Mutating a minibinder against a winged helix-turn-helix regulator

The most distinctive residue at this site was a tryptophan, a broad aromatic side chain near the end of a leucine-rich helix. It belonged to the target, a winged helix-turn-helix transcriptional regulator from Actinomycetes, or possibly one domain of that protein. All structures and binding changes here were computed, and none was checked by experiment.

Target sequence: MSEVERSSQIEECRRIAASWTPVLHALANEERLLIALWLAGSECTVRELEQVTGLRQSLVSYHLQALRKAGLVSASPVGRSNQYRLAHAKLDQLATLIGNLEPETD

Starting binder, 79 residues: NELEELLREFRRIARTGSIEELIRALVRFLKMLIRVFEEFESGENSAEARRRLKKLIRDFSRLYRRAIRRIRRRRRRAR

Backbone model:
């Protein structure tokens, strides 16, 4: 590998790390990660997240805002509420960043 | 090493632990991953850091999938 190619790969890796660090910070909180994992299985309203997490509405809303700012969730209206969903593409991008090298096992 | 110890703990928790224990372990893992990413951002080299990053991303994907399976089981009981 030439020095130019090596330098370009290093710069690309630094750029990738910088773009993902805020996303990781948003997930590195027990309450926010729990919310994200519930959303990974199904779209939820704030009320449903209150019920499953035991957190008050204002705290659930605060965490959803932080996740949305990081690009991890989006919201759409359903009746008089918002339904939140996980941005799976963002997490899939992280998982495939270096390639899918997971061993196949049951 | 911290990563290996965390993965041993996580495997134990995945078998017998609560969802709360699993979440705490995942947060610890994410904090380790953040430290690696921040070290990488500061201009530290390189092939070794890239190999570490690749391994961490793979390990995270495995942990994430186990967490999802545990939450799906909790949902079925909550019906």

The binder used its second and third helices to meet the target, with R75 beside that tryptophan, target W38. Mutated positions below are always the binder's, and the parent sequence means the best design up to that point.

The first mutant, Y to N at position 64 with R to N at 65, was predicted to be a far weaker binder than the parent sequence. Y64, in helix 3, had rested on target L37, A40 and L91, while R65 had no steady partner. The mutant could not be placed reliably on the target. A small polar amide probably covered that greasy patch poorly, although the two mutations were not separated.

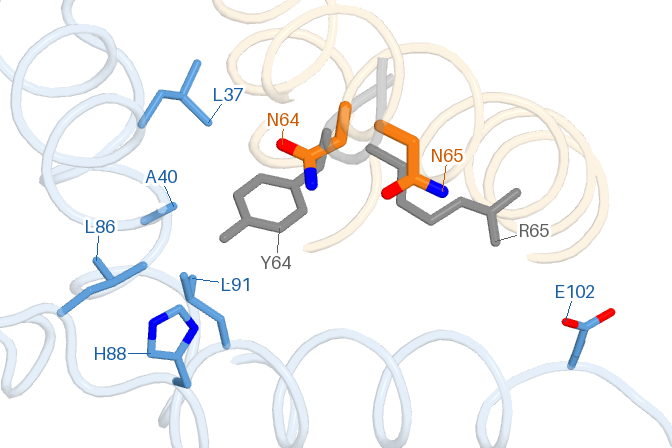
Y to N at 64 and R to N at 65 near target L37, A40 and L91, with old side chains gray, new ones orange and target residues blue. These views use one predicted model apiece and draw its polar contacts as dashes; some don't hold up in repeat predictions, and the text doesn't count them.

Next came I to L at position 34, E to R at 38, L to I at 53 and K to R at 54, a set to drop, with much worse predicted binding. I34 had touched target L24 and H25, and L53 target I98, while the other two only grazed the surface. No dependable bound structure emerged, and the old contacts did not explain so large a loss.

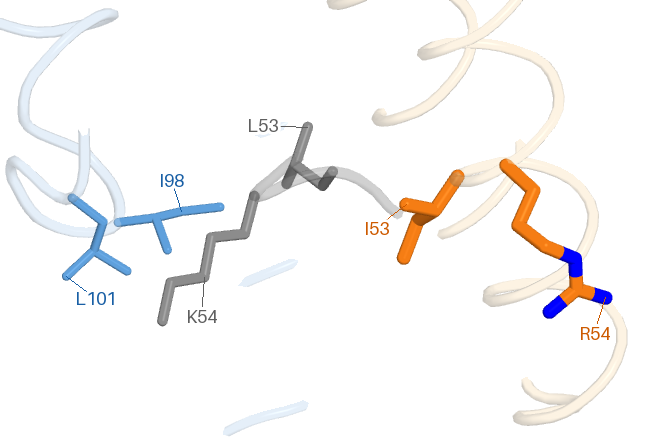
K to R at 54 and L to I at 53 near target I98 and L101, overlaid on the parent's pose.

With R to K at position 50 and F to Y at 60, the computed affinity declined sharply. R50 had leaned on target C13, and F60 made no regular target contact. The binding mode became uncertain. Lysine kept the charge, and the added hydroxyl at 60 might have disturbed the binder's own packing, but that was only a guess.

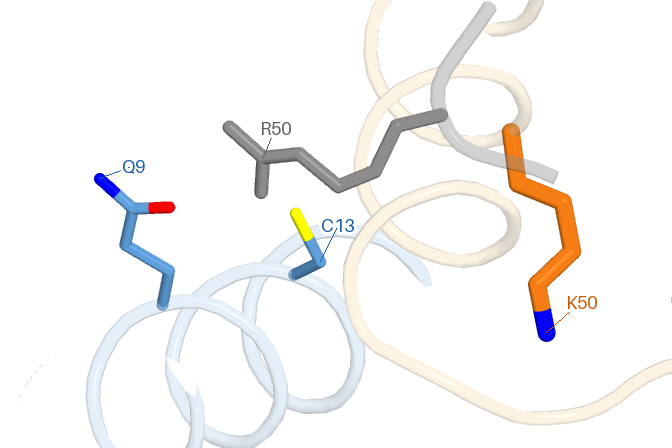
R to K at 50 near target Q9 and C13, overlaid on the parent's pose.

Introducing V to Q at position 27 and L to E at 53 severely compromised the predicted affinity. V27, in helix 2, had nestled against target A28, N29, E30 and L33, and L53 against target I98. No convincing complex formed. Both mutations put polar groups at hydrophobic contacts, where shedding water would probably be costly.

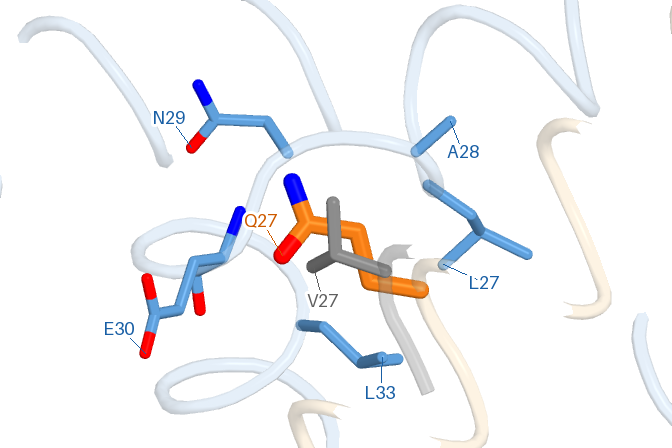
V to Q at 27 beside target A28, N29, E30 and L33.

After E to H at position 41, N to L at 45 and S to F at 61, the modelled grip loosened greatly. E41 had hydrogen-bonded to target T21 and lain against target A17 and A18. N45, in a loop, only brushed target I10, and S61 had no steady partner. Losing the glutamate was one plausible cause, but without a trustworthy complex the blame could not be assigned.

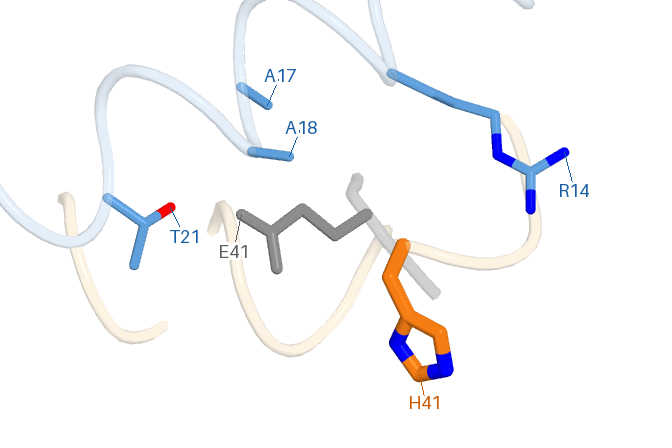
E to H at 41 near target A17, A18 and T21, overlaid on the parent's pose.

The mutant with L to V at position 33, F to R at 37 and F to T at 40 was a much weaker predicted binder than its parent. Binder L33 had met target L24, F37 had covered target A17, W20 and L24, and F40 had touched target C13. Its placement was unresolved, perhaps because this stretch of helix 2 lost two rings and gained a charge facing nonpolar residues.

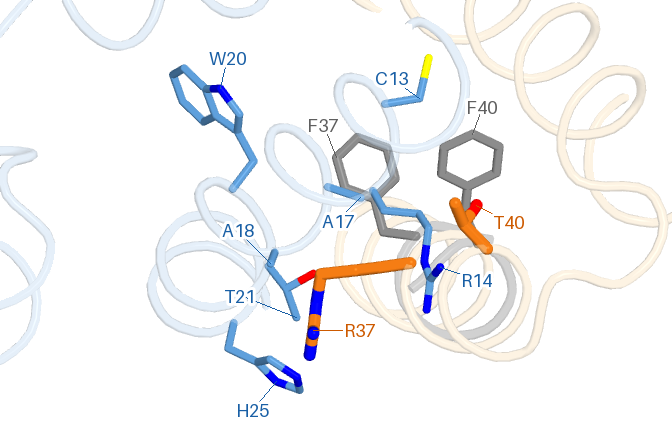
F to R at 37 and F to T at 40 near target C13, A17 and W20, overlaid on the parent's pose.

K to R at position 54 with S to F at 61 was a keeper, predicted to bind better. K54 had scarcely reached target I98, whereas R54 lay against target E102. F61 settled on target L91, L94 and A95, a hydrophobic patch that suited a phenyl ring and that serine had left unused. The gain came despite binder L53 losing target I98 and Y64 losing target A40. Both mutations had appeared in losing mutants, so company evidently mattered. This pair became part of the parent sequence.

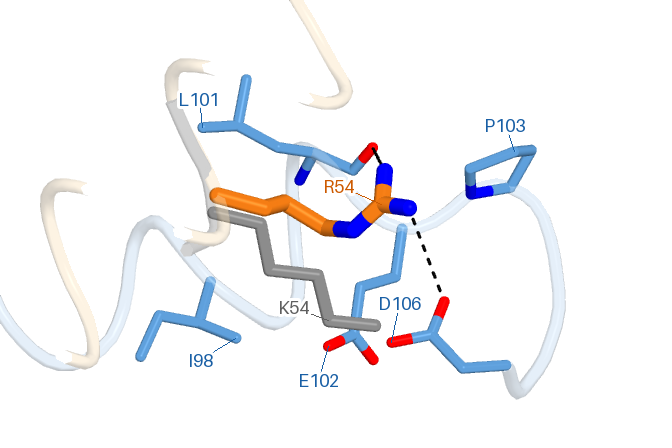
K to R at 54 beside target I98, L101 and E102.

For I to E at position 23, G to H at 43 and A to F at 67, the predicted affinity fell steeply. I23 had sat on target E30, L33 and L34, A67 on target L37, and the loop residue G43 just reached target R14. The mutant found no clear docking position. Glutamate probably suited neither the leucines nor the like charge of target E30, and a ring at 67 may have been too large.

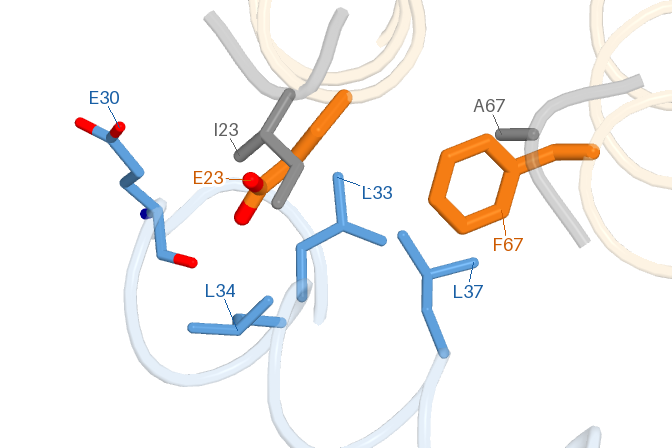
I to E at 23 and A to F at 67 near target E30, L33, L34 and L37.

Putting in R to E at position 24, E to P at 41, G to S at 43 and R to Y at 75 left the computed affinity badly compromised. R24 had contacted target E30, E41 had bonded to target T21, and G43 had skimmed target R14. R75 had lain on target W38, hydrogen-bonding to its backbone and to target S42. No reliable complex remained. Charge reversal, a helix-breaking proline and the lost arginine bonds were all plausible causes.

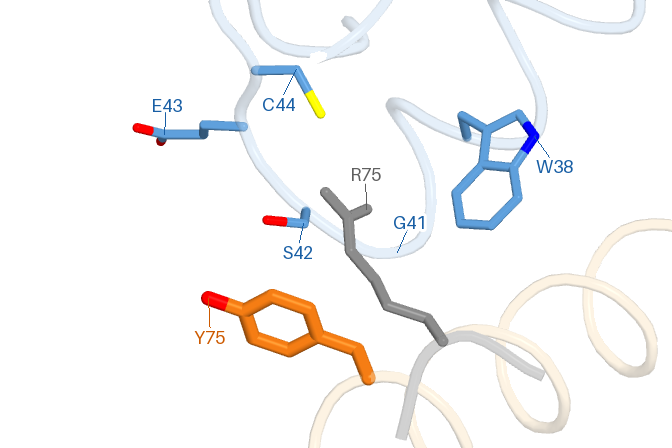
R to Y at 75 near target W38 and S42.

With R to K at position 50 and R to I at 75, the predicted hold on the target slackened greatly. The arginines had touched target C13 at one end of the site and target W38 and S42 at the other, and the mutant's position was again uncertain. Like tyrosine, isoleucine could not reproduce arginine's several hydrogen-bond donors, though neither was tried alone.

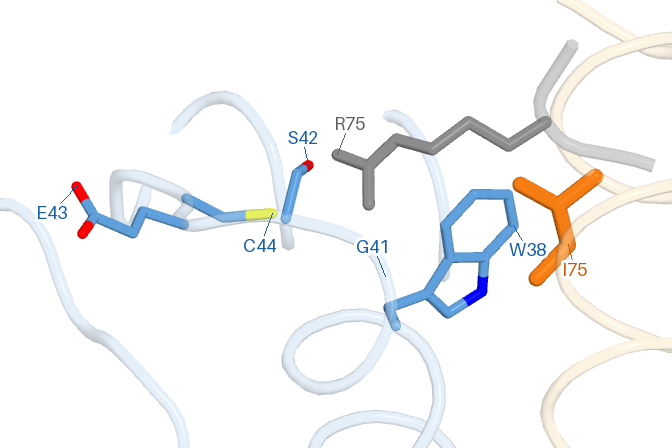
R to I at 75 near target W38 and S42, overlaid on the parent's pose.

L to Y at position 33 with R to K at 72 made a far weaker predicted binder than the parent. Both residues actually gained contact, Y33 with target L24 and K72 with target G41, where their predecessors had only grazed. However, binder F37 lost target W20 and L24, and E41 lost target A18. The larger tyrosine may have levered helix 2 away, trading established contacts for a small new one.

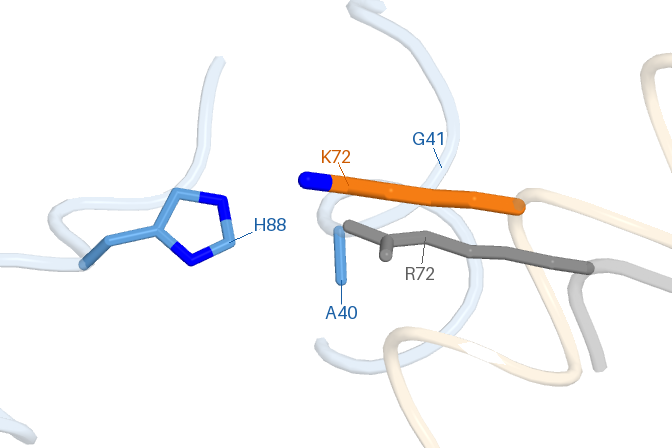
R to K at 72 near target A40 and G41.

The combination of R to W at position 24, E to G at 38, F to V at 40 and I to L at 57 was one to drop, with far poorer computed binding. I57 had fitted against target L94, L97 and I98, R24 against target E30, and F40 against target C13, while E38 was marginal. No credible complex resulted. Glycine might have destabilized helix 2, or leucine might have fitted differently at 57.

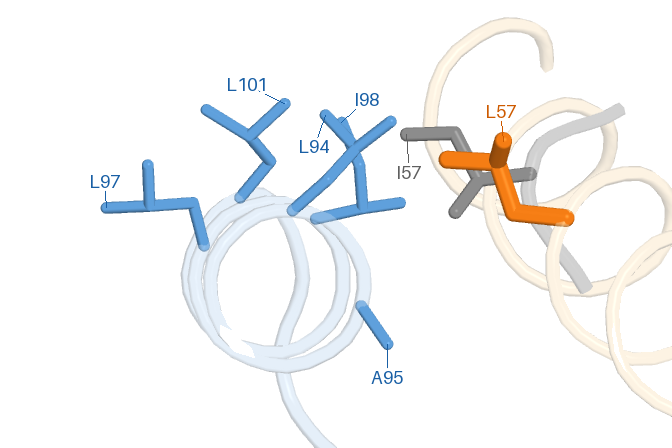
I to L at 57 beside target L94, L97 and I98.

For I to F at position 23 and L to M at 53, the modelled affinity declined heavily. I23 had contacted target E30, L33 and L34, and L53 target L101. Both replacements were hydrophobic, yet the binding mode was lost. Since glutamate at 23 had also appeared in a losing mutant, shape may have mattered there as well as greasiness.

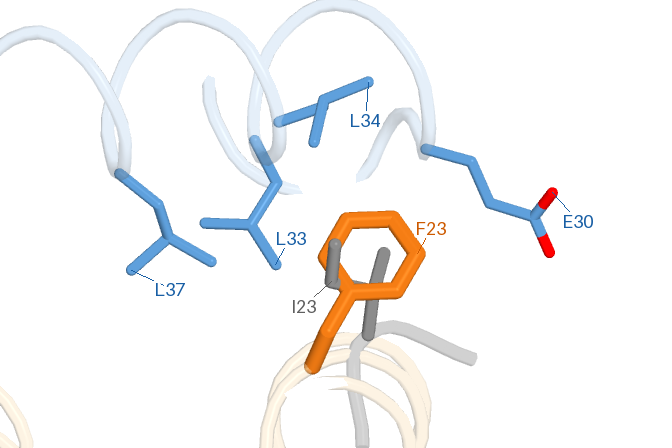
I to F at 23 beside target E30, L33 and L34.

Introduced together, L to R at position 30, R to E at 58, F to Y at 61 and I to L at 68 greatly reduced the predicted affinity. L30 had rested on target L27 and A28, F61 on target L91, L94 and A95, and I68 on target A40, with R58 hardly reaching target I98. The complex was left undefined. A charge at 30 and a hydroxyl at 61 both seemed awkward against those nonpolar surfaces.

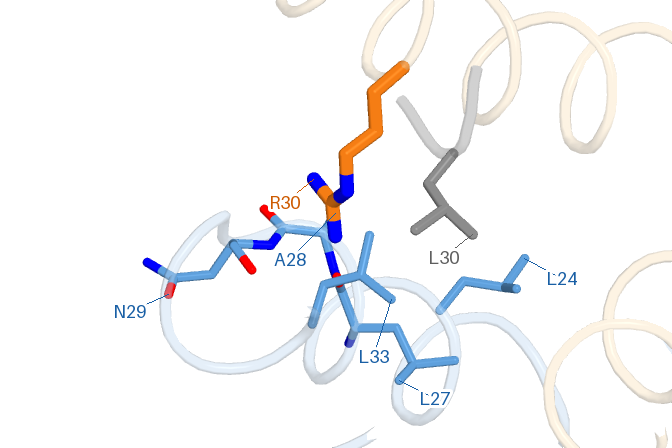
L to R at 30 near target L27 and A28, overlaid on the parent's pose.

With K to L at position 31 and I to L at 68, the computed grip loosened drastically. K31 had only brushed target A28, and I68 had leaned on target A40. No firm placement was found, and such modest contacts offered little explanation.

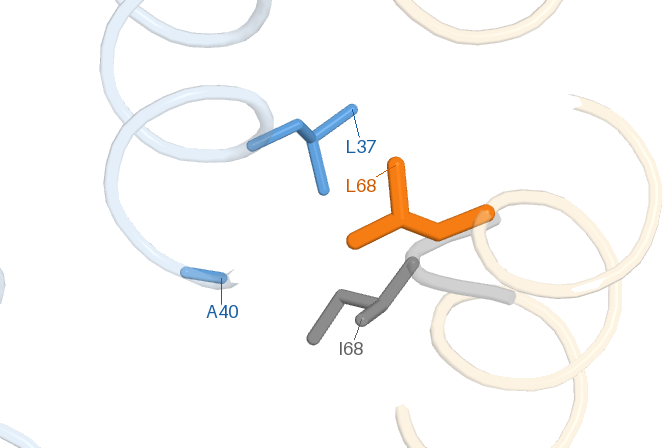
I to L at 68 near target L37 and A40, overlaid on the parent's pose.

The mutant with F to L at position 40, R to K at 50 and Y to W at 64 was predicted to be a stronger binder than its parent. W64 kept tyrosine's contacts with target L37 and L91 and added target L33 and A36, while binder F37 gained target L97. L40 and K50 touched the target only lightly, loosening their predecessors' contact with target C13. The broader indole therefore seemed the likeliest source of the gain, though it was not isolated. Lysine at 50 was evidently acceptable here, and all three mutations were carried forward.

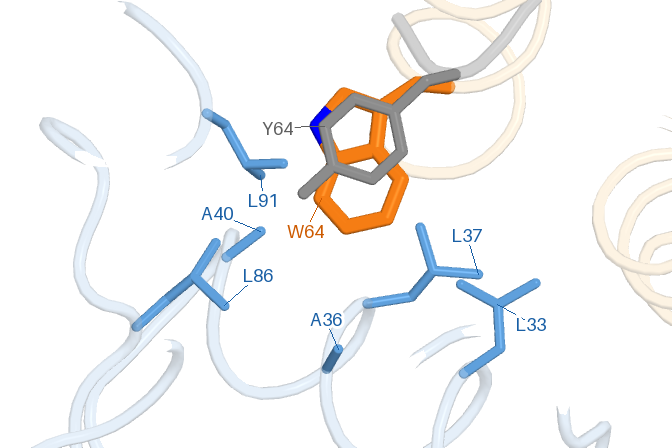
Y to W at 64 among target L33, A36, L37 and L91.

R to V at position 58, A to Y at 67, I to L at 68 and R to T at 72 made a mutant to drop, predicted to bind much worse. Valine gave up the salt bridge from R58 to target E102, and Y67 touched target L37 less than alanine had. L68 still met target A40, and position 72 stayed marginal. Binder L30, F37 and L53 lost target L33, L97 and L101, respectively, suggesting that the whole binder had shifted, perhaps pushed by the ring at 67.

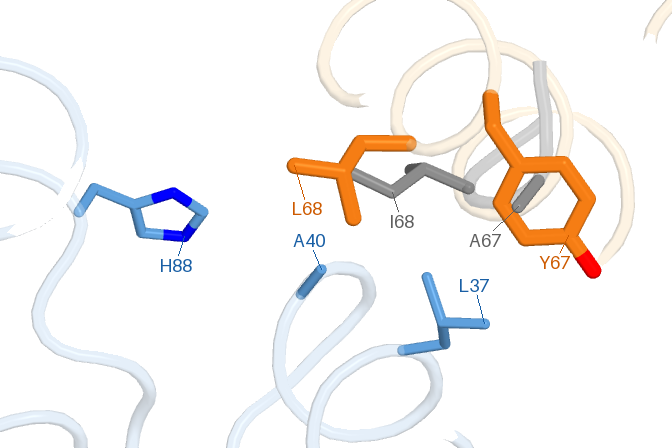
I to L at 68 and A to Y at 67 near target L37 and A40.

For L to M at position 22, S to I at 46, A to R at 47 and I to V at 68, the predicted affinity improved. Serine had made no steady contact, but I46, early in helix 3, reached target I10 and C13. R47 came faintly within reach of the acidic target E104 and D106, V68 kept target A40, and position 22 still had no regular partner. The new hydrophobic contact at 46 was the most plausible contributor, and all four mutations entered the parent sequence.

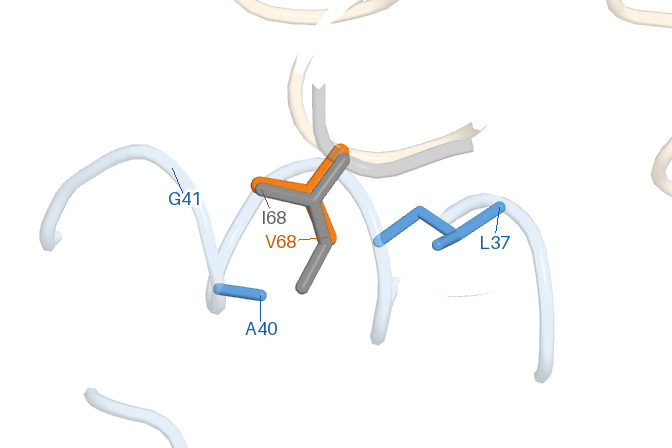
I to V at 68 near target L37, A40 and G41.

Introducing R to Y at position 24 and I to L at 34 strongly compromised the modelled affinity. Position 24 only skimmed target E30 before and after, and L34 added target T21 to the existing contacts with target L24 and H25. Meanwhile binder V27 lost target N29, W64 lost target L86, and R74 lost target W38. Leucine's different branching may have reseated the binder, though tyrosine could have contributed.

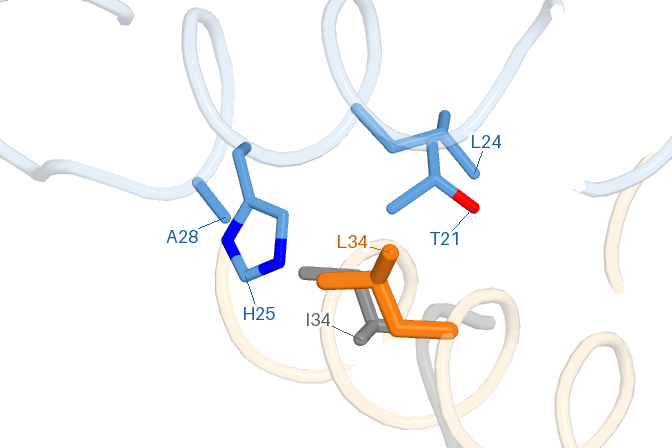
I to L at 34 beside target T21, L24 and H25.

The best design overall was the mutant that introduced M22, I46, R47 and V68, on top of the inherited L40, K50, R54, F61 and W64. It was predicted to bind far better than the starting binder, with a confidently modelled interface.

Final sequence: NELEELLREFRRIARTGSIEEMIRALVRFLKMLIRVFEELESGENIREAKRRLRKLIRDFFRLWRRAVRRIRRRRRRAR

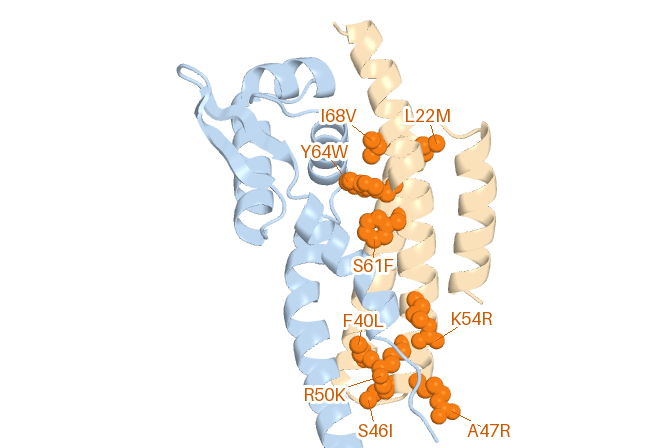
The whole final complex, with the target pale blue, the binder pale orange and side chains that differ from the start as orange spheres.

Taken together, the predictions favored a largely hydrophobic face across two binder helices. On helix 2, that meant aliphatic I23, L26, V27, L30 and I34 along the target surface from L24 to L37, and aromatic F37 against target A17, W20, L24 and L97. On helix 3, they favored I46 at target I10 and C13, aliphatic L53 and I57 toward target L94, I98 and L101, F61 on target L91, L94 and A95, and a broad W64 across target L33, A36, L37, A40, L86 and L91. Small A67 and V68 sufficed beside target L37 and A40, with I71 covering target L37 and W38.

The favored polar residues sat at the edges: E41 by target R14 and A17, R54 hydrogen-bonding to the backbone of target L101, and R74 and R75 on target W38, with R75 also bonding to target S42. Because mutations always came in groups, the warnings were tentative. The predictions argued against polar or charged replacements at binder positions 23, 27, 30, 37 and 64, rings at 23, 33 and 67, loss of E41 or R75, and treating leucine as interchangeable with isoleucine at 34, 57 and 68.